A glutamine flanked by two phenylalanines marks the middle of this site, on a β-strand whose backbone is available for pairing. The target is a bacterial spore germination immunoglobulin-like domain-containing protein from Paracoccus lutimaris, and the binder is a 93-residue minibinder. All structures and outcomes here come from a structural model: plausible predictions, unchecked by experiment.

Target sequence: MLSAAQAGMAGGCPPGSQPVELTLPRVPGAAEIIGLDVMTGPVSSAGSVTILTRDGTVLASASGHGGSGAQARLSFQFALPATAADNARLSLCIAVLDPRRPDGSPGLLEVAAFLD

Starting binder: EKRILAFKLGGKDKSVEIDDLRSVFKEFREIQKKEPDEKYAINILIRLLLSFIRKTFPDIDISYSDLDKLYNYFFYAFQKDDGRHKLKAKIIQ

Predicted starting complex, target first:
Amino acid sequence: MLSAAQAGMAGGCPPGSQPVELTLPRVPGAAEIIGLDVMTGPVSSAGSVTILTRDGTVLASASGHGGSGAQARLSFQFALPATAADNARLSLCIAVLDPRRPDGSPGLLEVAAFLD
Amino acid sequence: EKRILAFKLGGKDKSVEIDDLRSVFKEFREIQKKEPDEKYAINILIRLLLSFIRKTFPDIDISYSDLDKLYNYFFYAFQKDDGRHKLKAKIIQ
Repeated sequence: MLSAAQAGMAGGCPPGSQPVELTLPRVPGAAEIIGLDVMTGPVSSAGSVTILTRDGTVLASASGHGGSGAQARLSFQFALPATAADNARLSLCIAVLDPRRPDGSPGLLEVAAFLD
Repeated sequence: EKRILAFKLGGKDKSVEIDDLRSVFKEFREIQKKEPDEKYAINILIRLLLSFIRKTFPDIDISYSDLDKLYNYFFYAFQKDDGRHKLKAKIIQ
């Protein structure tokens, strides 16, 4: 019965993505770039990693790398604007998808955020 | 593990494997060891990165705004790959 909006209240994430919340070491300056490292299982070129705000706005995305049957874990480095953070809190939804995986989603293994 | 650098160029999402940038990073590291003028060494890095981007994405016109954002992000990636230095440099126009 619960709608997707009700299940995602207070910053929940839409289906297919996972909530991620990080505390930055300080408040980023307005012109600063927030580095975001996202480690995933193997994601083929048909797959993707998408970074969203909690309200569903896409901040960044990247295709996977590798052919059919990709076997290497991937580590994606994204650049996010300082406005992605609320003070020192970074609240995101991250989707890791690969329609070519026979056994399901590649998996979101680790997320880290960095400032200069 | 494969490391992917993801960014926007000309308003479009692009990505490269960091292994494709390793020759650029290796060359920059050697220049840093030999060159006491940090500004000169950074300018060489900018030229190498621009050459790499033009070869990799030949259909995209690169604006100064794109170059500034790319330089800062690639410099961030270089610092992480090198593991040590925090070179806080801006593109000088």

The binder's first strand pairs with the target from Arg73 to that glutamine, Gln77. Its second strand lies by target Ser61 and His65, and its third helix reaches target Ala79, Phe114 and Asp37. Substitutions are always in the binder, and each variant is built on the running best and compared with it.

## Variant 1

Glu1Asp + Asp13Asn + Glu17Asp alters residues touching target Ser75, Ser61 and His65, respectively. Computed binding goes down sharply, and the model cannot place the binder reliably. The shorter acids may fall short of their partners.

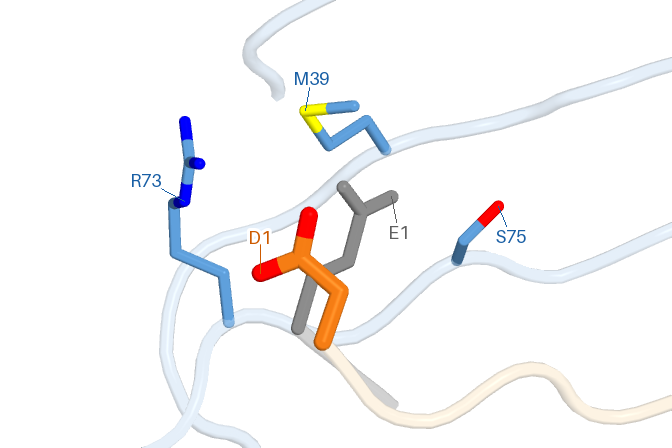
Glu1Asp near target Met39, Arg73 and Ser75, with the old side chain gray, the new one orange and target residues blue. Each close-up shows one of several predicted models, with close polar atoms joined by dashes; the discussion ignores those that don't recur across predictions.

## Variant 2

In Lys2Glu + Arg3Ala + Ile18Ala, the lysine lies against target Ala72 and Leu74, the arginine hydrogen-bonds to target Gln77, and the isoleucine has no lasting contact. The variant ranks far worse, with no dependable pose. Glutamate may suit that nonpolar patch poorly, and losing Ile18 could loosen the fold.

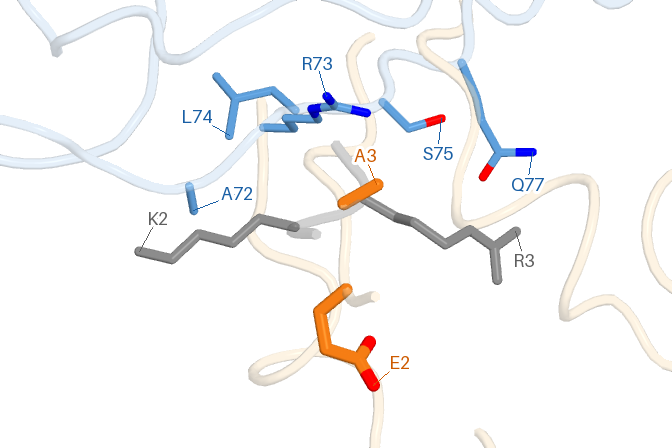
Lys2Glu + Arg3Ala overlaid on the earlier pose, by target Ala72, Leu74 and Gln77.

## Variant 3

Val16Asn + Glu17Met + Lys88Glu replaces a valine grazing target His65, a glutamate resting on it, and a lysine without a steady partner. Predicted affinity falls steeply, and the docking becomes uncertain. Asparagine is a poorer strand former than valine, which may contribute.

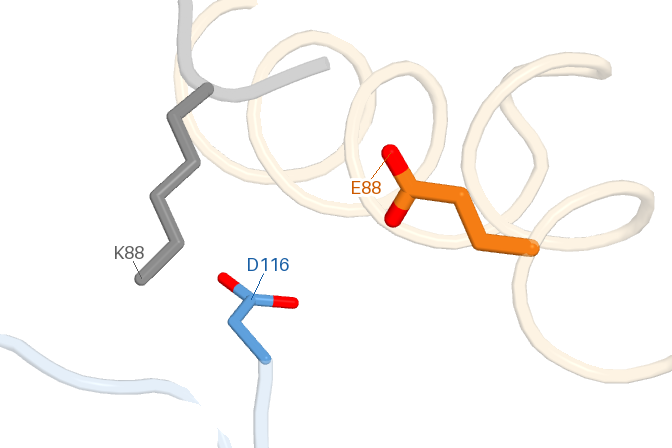
Lys88Glu overlaid on the earlier pose, near target Asp116.

## Variant 4

Of the residues changed in Lys14Leu + Ser51Lys + Lys80Asn, only Lys80 engages the target, through a salt bridge to Asp37. Computed binding goes down. No convincing complex emerges, perhaps because short, neutral asparagine cannot make that bridge.

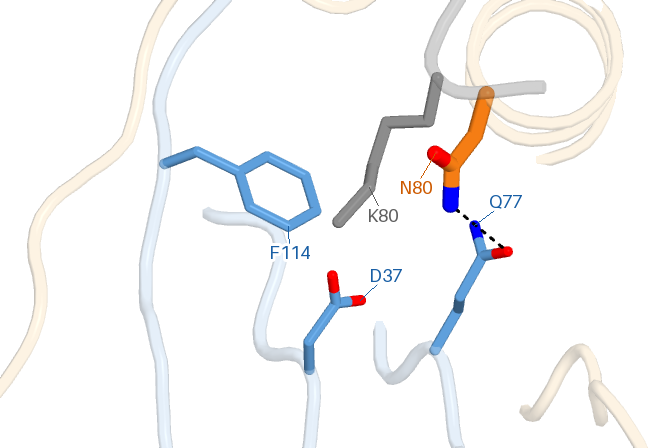
Lys80Asn beside target Asp37, Gln77 and Phe114.

## Variant 5

Arg3Leu + Lys80Tyr + Lys88Tyr changes the partners of target Gln77 and Asp37, plus the unengaged Lys88. This ranks far worse and leaves the binder's position unresolved. Removing three positive charges may be costly against a site carrying aspartates.

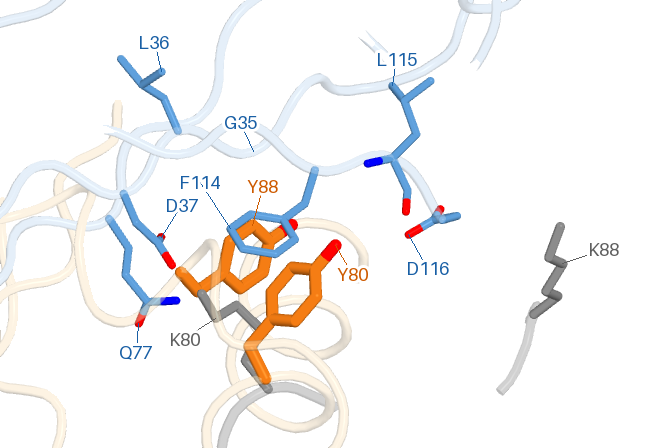
Lys88Tyr + Lys80Tyr overlaid on the earlier pose, near target Asp37, Phe114 and Asp116.

## Variant 6

Leu5Gln + Lys80Arg + Lys88Arg swaps the leucine leaning on target Gln77 and the same two lysines. Predicted affinity falls, and the pose is unreliable. Charge is conserved, so the suspects are arginine's shape and the more polar position 5.

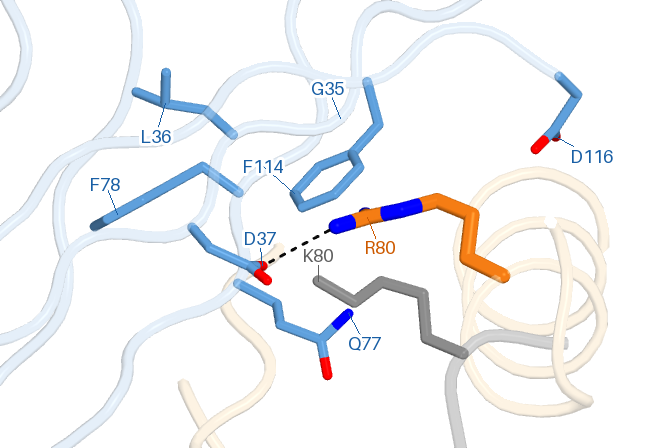
Lys80Arg among target Asp37, Gln77 and Phe114.

## Variant 7

With Glu1Asp + Arg3Trp + Tyr73Phe, the old residues meet target Ser75, Gln77 and Gln77 through Ala79, respectively, the tyrosine also hydrogen-bonding to backbone. The variant ranks worse. Without a trustworthy complex, the cost cannot be assigned to any one substitution.

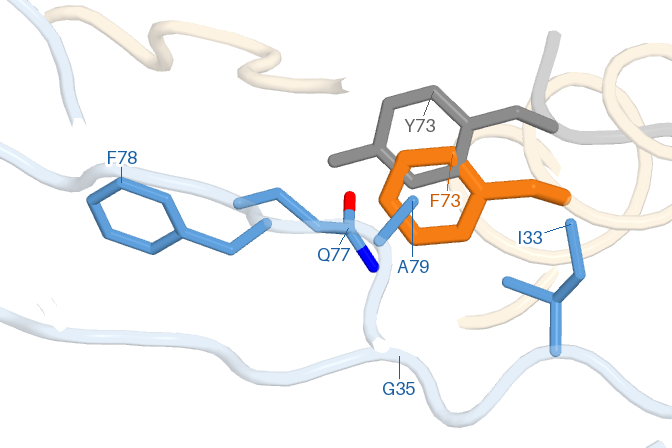
Tyr73Phe against target Ile33, Gln77, Phe78 and Ala79.

## Variant 8

Ile4Leu + Ser15Gln + Glu17Asn changes three neighbours of target His65; Ile4 also touches target Phe76 and pairs with the target backbone. Computed binding goes down, with no settled pose. Leucine lacks isoleucine's β-branch and may support the paired strand less well.

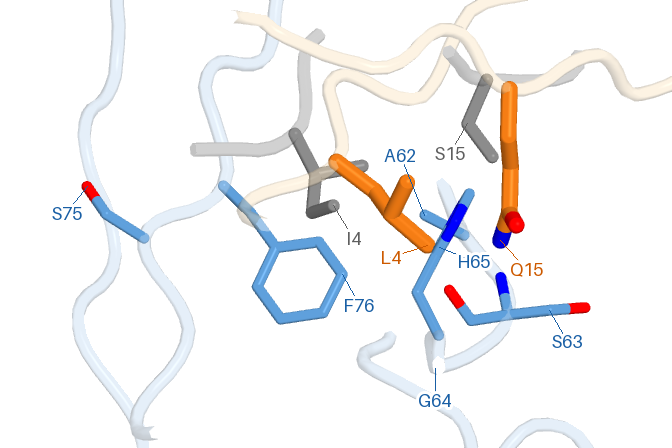
Ile4Leu + Ser15Gln overlaid on the earlier pose, by target Ser63, His65 and Phe76.

## Variant 9

Arg3Tyr + Leu5His + Val16Ser replaces two residues contacting target Gln77 and one brushing target His65. There is a large fall in predicted affinity, and no clear docking. Trading two aliphatic strand residues for polar ones may weaken the binder's sheet.

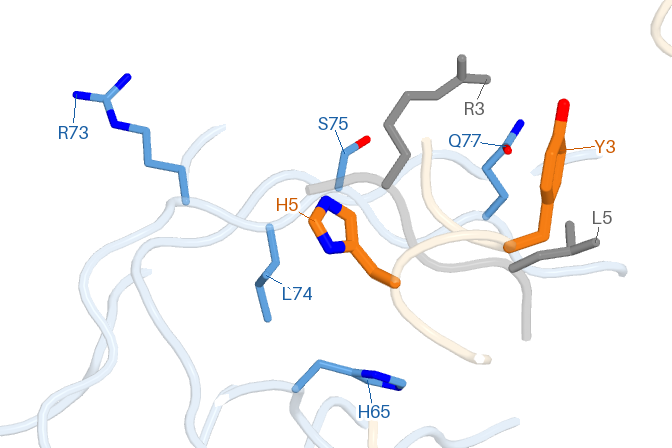
Arg3Tyr + Leu5His overlaid on the earlier pose, along target Ser75 and Gln77.

## Variant 10

In Lys2Ile + Tyr76Arg + Leu87Pro, the lysine contacts target Ala72 and Leu74, the tyrosine contacts target Phe114, and the leucine is a loop residue with no regular partner. Computed binding goes up greatly, and this becomes the running best.

Ile2 keeps the packing and backbone hydrogen bonds, with a strand-favoring side chain suited to nonpolar neighbours. Arg76 still lies against Phe114 and adds a salt bridge to target Asp116. Pro87 stays off the target but might stiffen its loop. Each could help, and their shares are unknown.

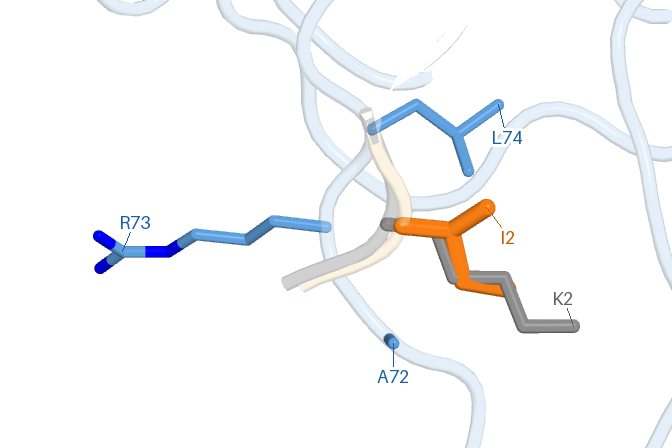
Lys2Ile beside target Ala72, Arg73 and Leu74.

## Variant 11

Ile4Leu + Pro87Trp + Lys90Ile changes one interface residue, Ile4, now nestled against target His65, Leu74 and Phe76. The variant ranks far worse and cannot be docked with confidence. Leucine at 4 is again a suspect, though losing the proline could also matter.

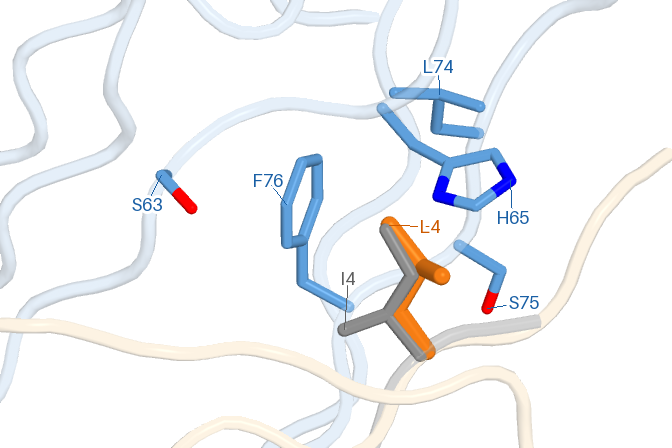
Ile4Leu among target His65, Leu74 and Phe76.

## Variant 12

Lys80Leu + Lys86Gln + Ile92Val replaces the lysine that bridges to target Asp37 and touches target Phe114, plus two residues without stable contacts. Predicted affinity falls. Leu80 holds neither partner, the likeliest cause, although binder Glu1 gains a hydrogen bond to target Ser75.

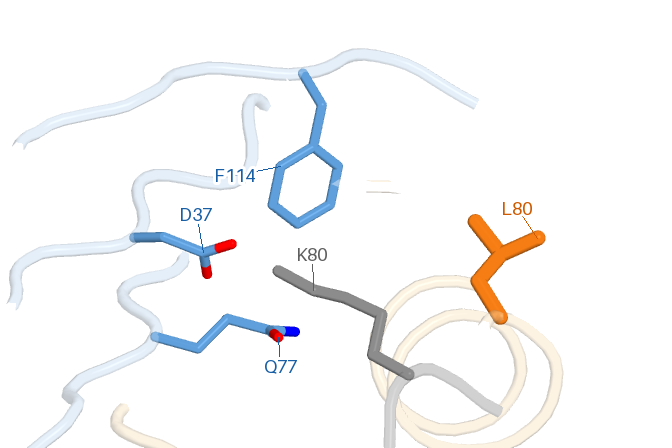
Lys80Leu near target Asp37, Gln77 and Phe114.

## Variant 13

Lys8Arg + Lys88Ile + Ala89Ile alters a lysine hydrogen-bonded to the backbone of target Leu59, an unengaged lysine, and an alanine skimming target Val111 through Ala113. Computed binding goes down. Arg8 only grazes Leu59 and neither isoleucine holds the target, so the lost contacts may explain it.

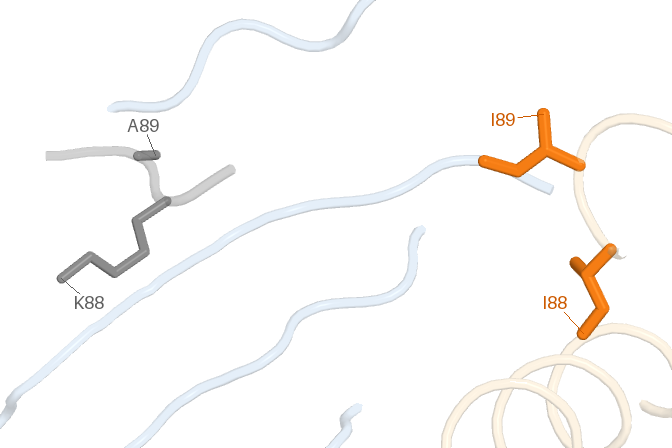
Ala89Ile + Lys88Ile with the old binder overlaid on the new pose and no target residue close enough to draw.

## Variant 14

Asp13Ile + Tyr73Phe + Ala89Lys involves that same alanine, an aspartate hydrogen-bonded to target Ser61, and the tyrosine touching target Ile33 and bonding to the backbone of Gln77 through Ala79. It ranks worse.

Ile13 and Phe73 keep most of their packing but lose the hydrogen bonds, and the binder's N-terminus loses contact with target Ala72 and some with Arg73. Together these losses may outweigh a salt bridge from Lys89 to target Glu110 and new backbone pairing with target Ala79 and Val111.

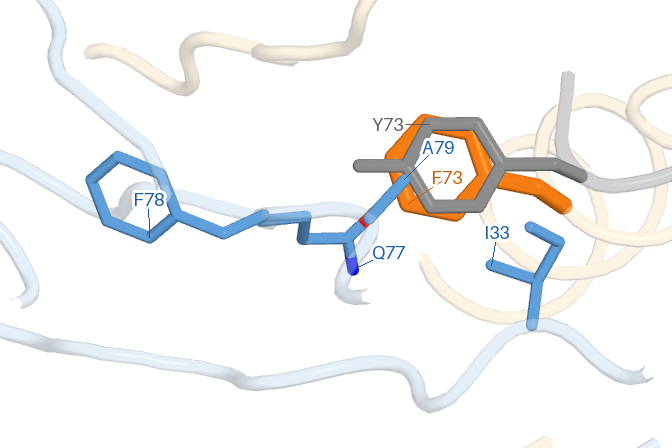
Tyr73Phe by target Ile33, Gln77, Phe78 and Ala79.

## Variant 15

In Arg3Asn + Asn43Asp + Ala89Lys, the arginine now only brushes target Ser75, Asn43 has no steady contact, and the alanine skims target Val111 through Ala113. Predicted affinity is essentially unchanged, so the running best stays. Asn3 remains marginal, and Lys89 again bridges to target Glu110 with no net benefit, perhaps because exposed ion pairs are often weak.

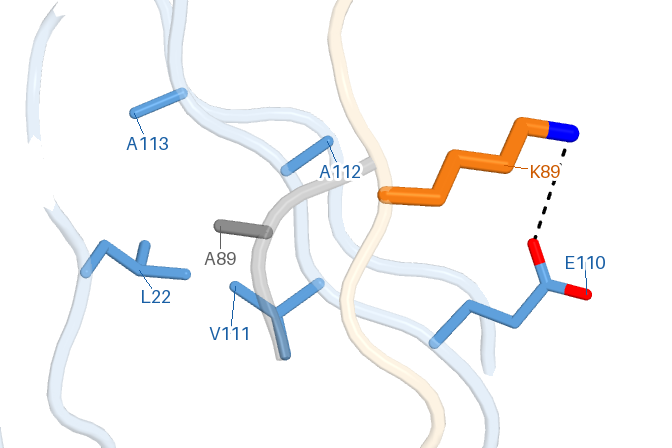
Ala89Lys near target Glu110, Val111 and Ala113.

## Variant 16

Leu5His + Leu70Phe + Ala77Pro changes the leucine against target Gln77 and two helix residues lightly touching target Ile33 and Gln77. Computed binding goes down heavily, leaving no credible pose. Proline probably disrupts the third helix, and histidine at 5 may add to the cost.

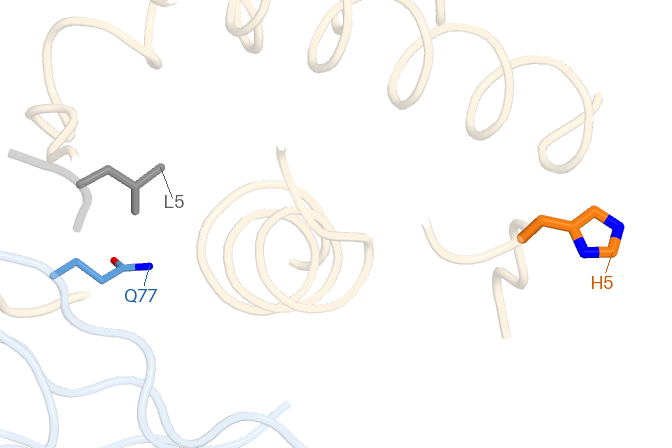
Leu5His overlaid on the earlier pose, beside target Gln77.

## Variant 17

Arg3Asn + Leu70Tyr + Tyr73Phe replaces slight contacts with target Ser75 and Ile33, along with the tyrosine bonded to the target backbone. Predicted affinity rises, giving a new running best.

The pose shifts. Tyr70 covers target Ile33 and Ala79, Phe73 stays on target Gln77 through Ala79, and Asn3 hydrogen-bonds to Ser75. Binder Ala6 pairs with Ala79, and binder Asn72 reaches target Asp116. Binder Lys80 trades target Asp37 for Ser75, while binder Asp13 loses its bond to target Ser61.

Both earlier Tyr73Phe variants rank worse, and Arg3Asn appears in a neutral one. That points to the larger ring at 70, or to the combination, without proving either.

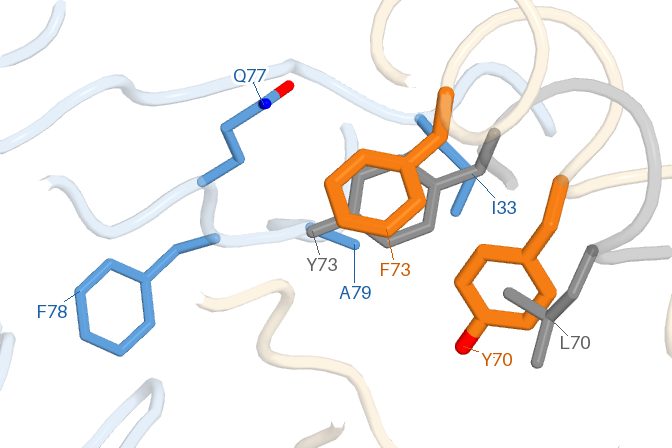
Tyr73Phe + Leu70Tyr over target Ile33, Gln77, Phe78 and Ala79.

## Variant 18

Phe7Tyr + Tyr70Ile + Lys88Gln changes the ring covering target Ile33 and Ala79, and two residues just reaching target Ala79 and Phe114. The result ranks far worse, with an indeterminate pose. Isoleucine may be too small for that patch, though the other substitutions could contribute.

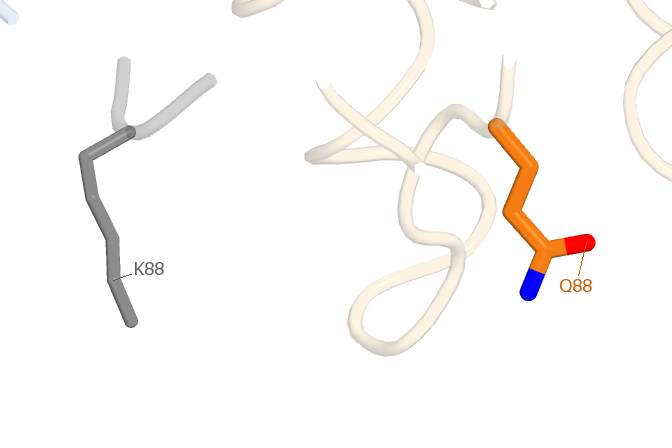
Lys88Gln overlaid on the earlier pose, with no target residue close enough to draw.

## Variant 19

In Leu5Val + Asp13His + Ala77Val, the leucine rests on target Gln77, the aspartate lies against target Ala60 and Ser61, and the alanine grazes Gln77. Computed binding goes up, and all three are carried forward.

Val5 eases away from Gln77 as Val77 closes on it, and His13 lies against target Val58 and Ala60. Binder Phe73 now reaches target Ile33, and binder Lys80 returns from target Ser75 to Asp37. Better-distributed packing is a plausible reason, though no substitution is isolated.

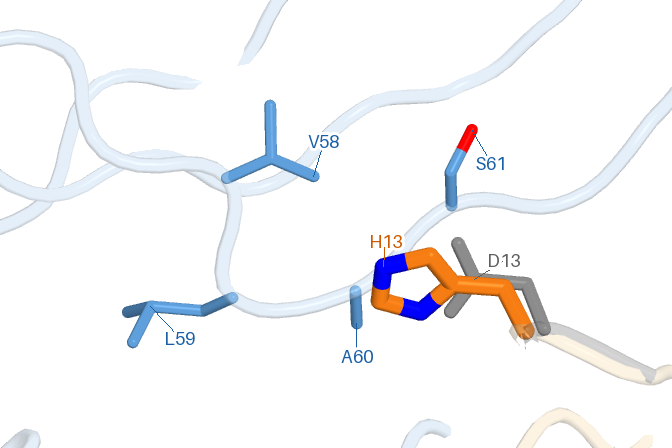
Asp13His along target Val58, Ala60 and Ser61.

## What the target wants

Variant 19 is the overall best, combining its substitutions with those of variants 10 and 17. It ranks far better than the start, with a confidently predicted interface.

Final binder: EINIVAFKLGGKHKSVEIDDLRSVFKEFREIQKKEPDEKYAINILIRLLLSFIRKTFPDIDISYSDLDKYYNFFFRVFQKDDGRHKPKAKIIQ

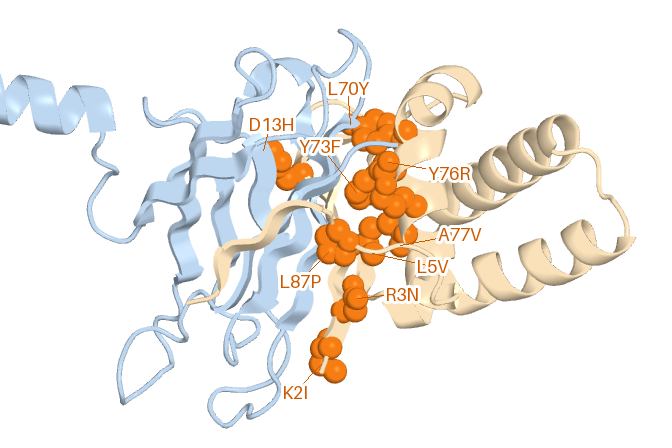
The final complex, target pale blue and binder pale orange, with side chains that differ from the start as orange spheres.

The predictions favor backbone pairing: binder Ile2, Ile4 and Ala6 along target Arg73 through Ala79, and binder Ala89 and Ile91 along target Ala113 and Val111. On the first strand they favor β-branched hydrophobic residues at 2, 4 and 5. On the second, the best design has His13 against target Val58 and Ala60, and keeps Glu17 bonded to target His65.

On the binder's third helix, they favor aromatic rings at 70 and 73 over target Ile33 and Ala79, valine at 77 against target Gln77, and long positive side chains facing the target's aspartates: Arg76 for Asp116 and Lys80 for Asp37.

They disfavor proline in that helix, leucine at 4, polar residues at 5, bulky hydrophobic residues at 3, and replacing Lys80 or Lys88, although contacts do not explain the Lys88 pattern. Because substitutions always come in threes, these preferences describe combinations more securely than single residues.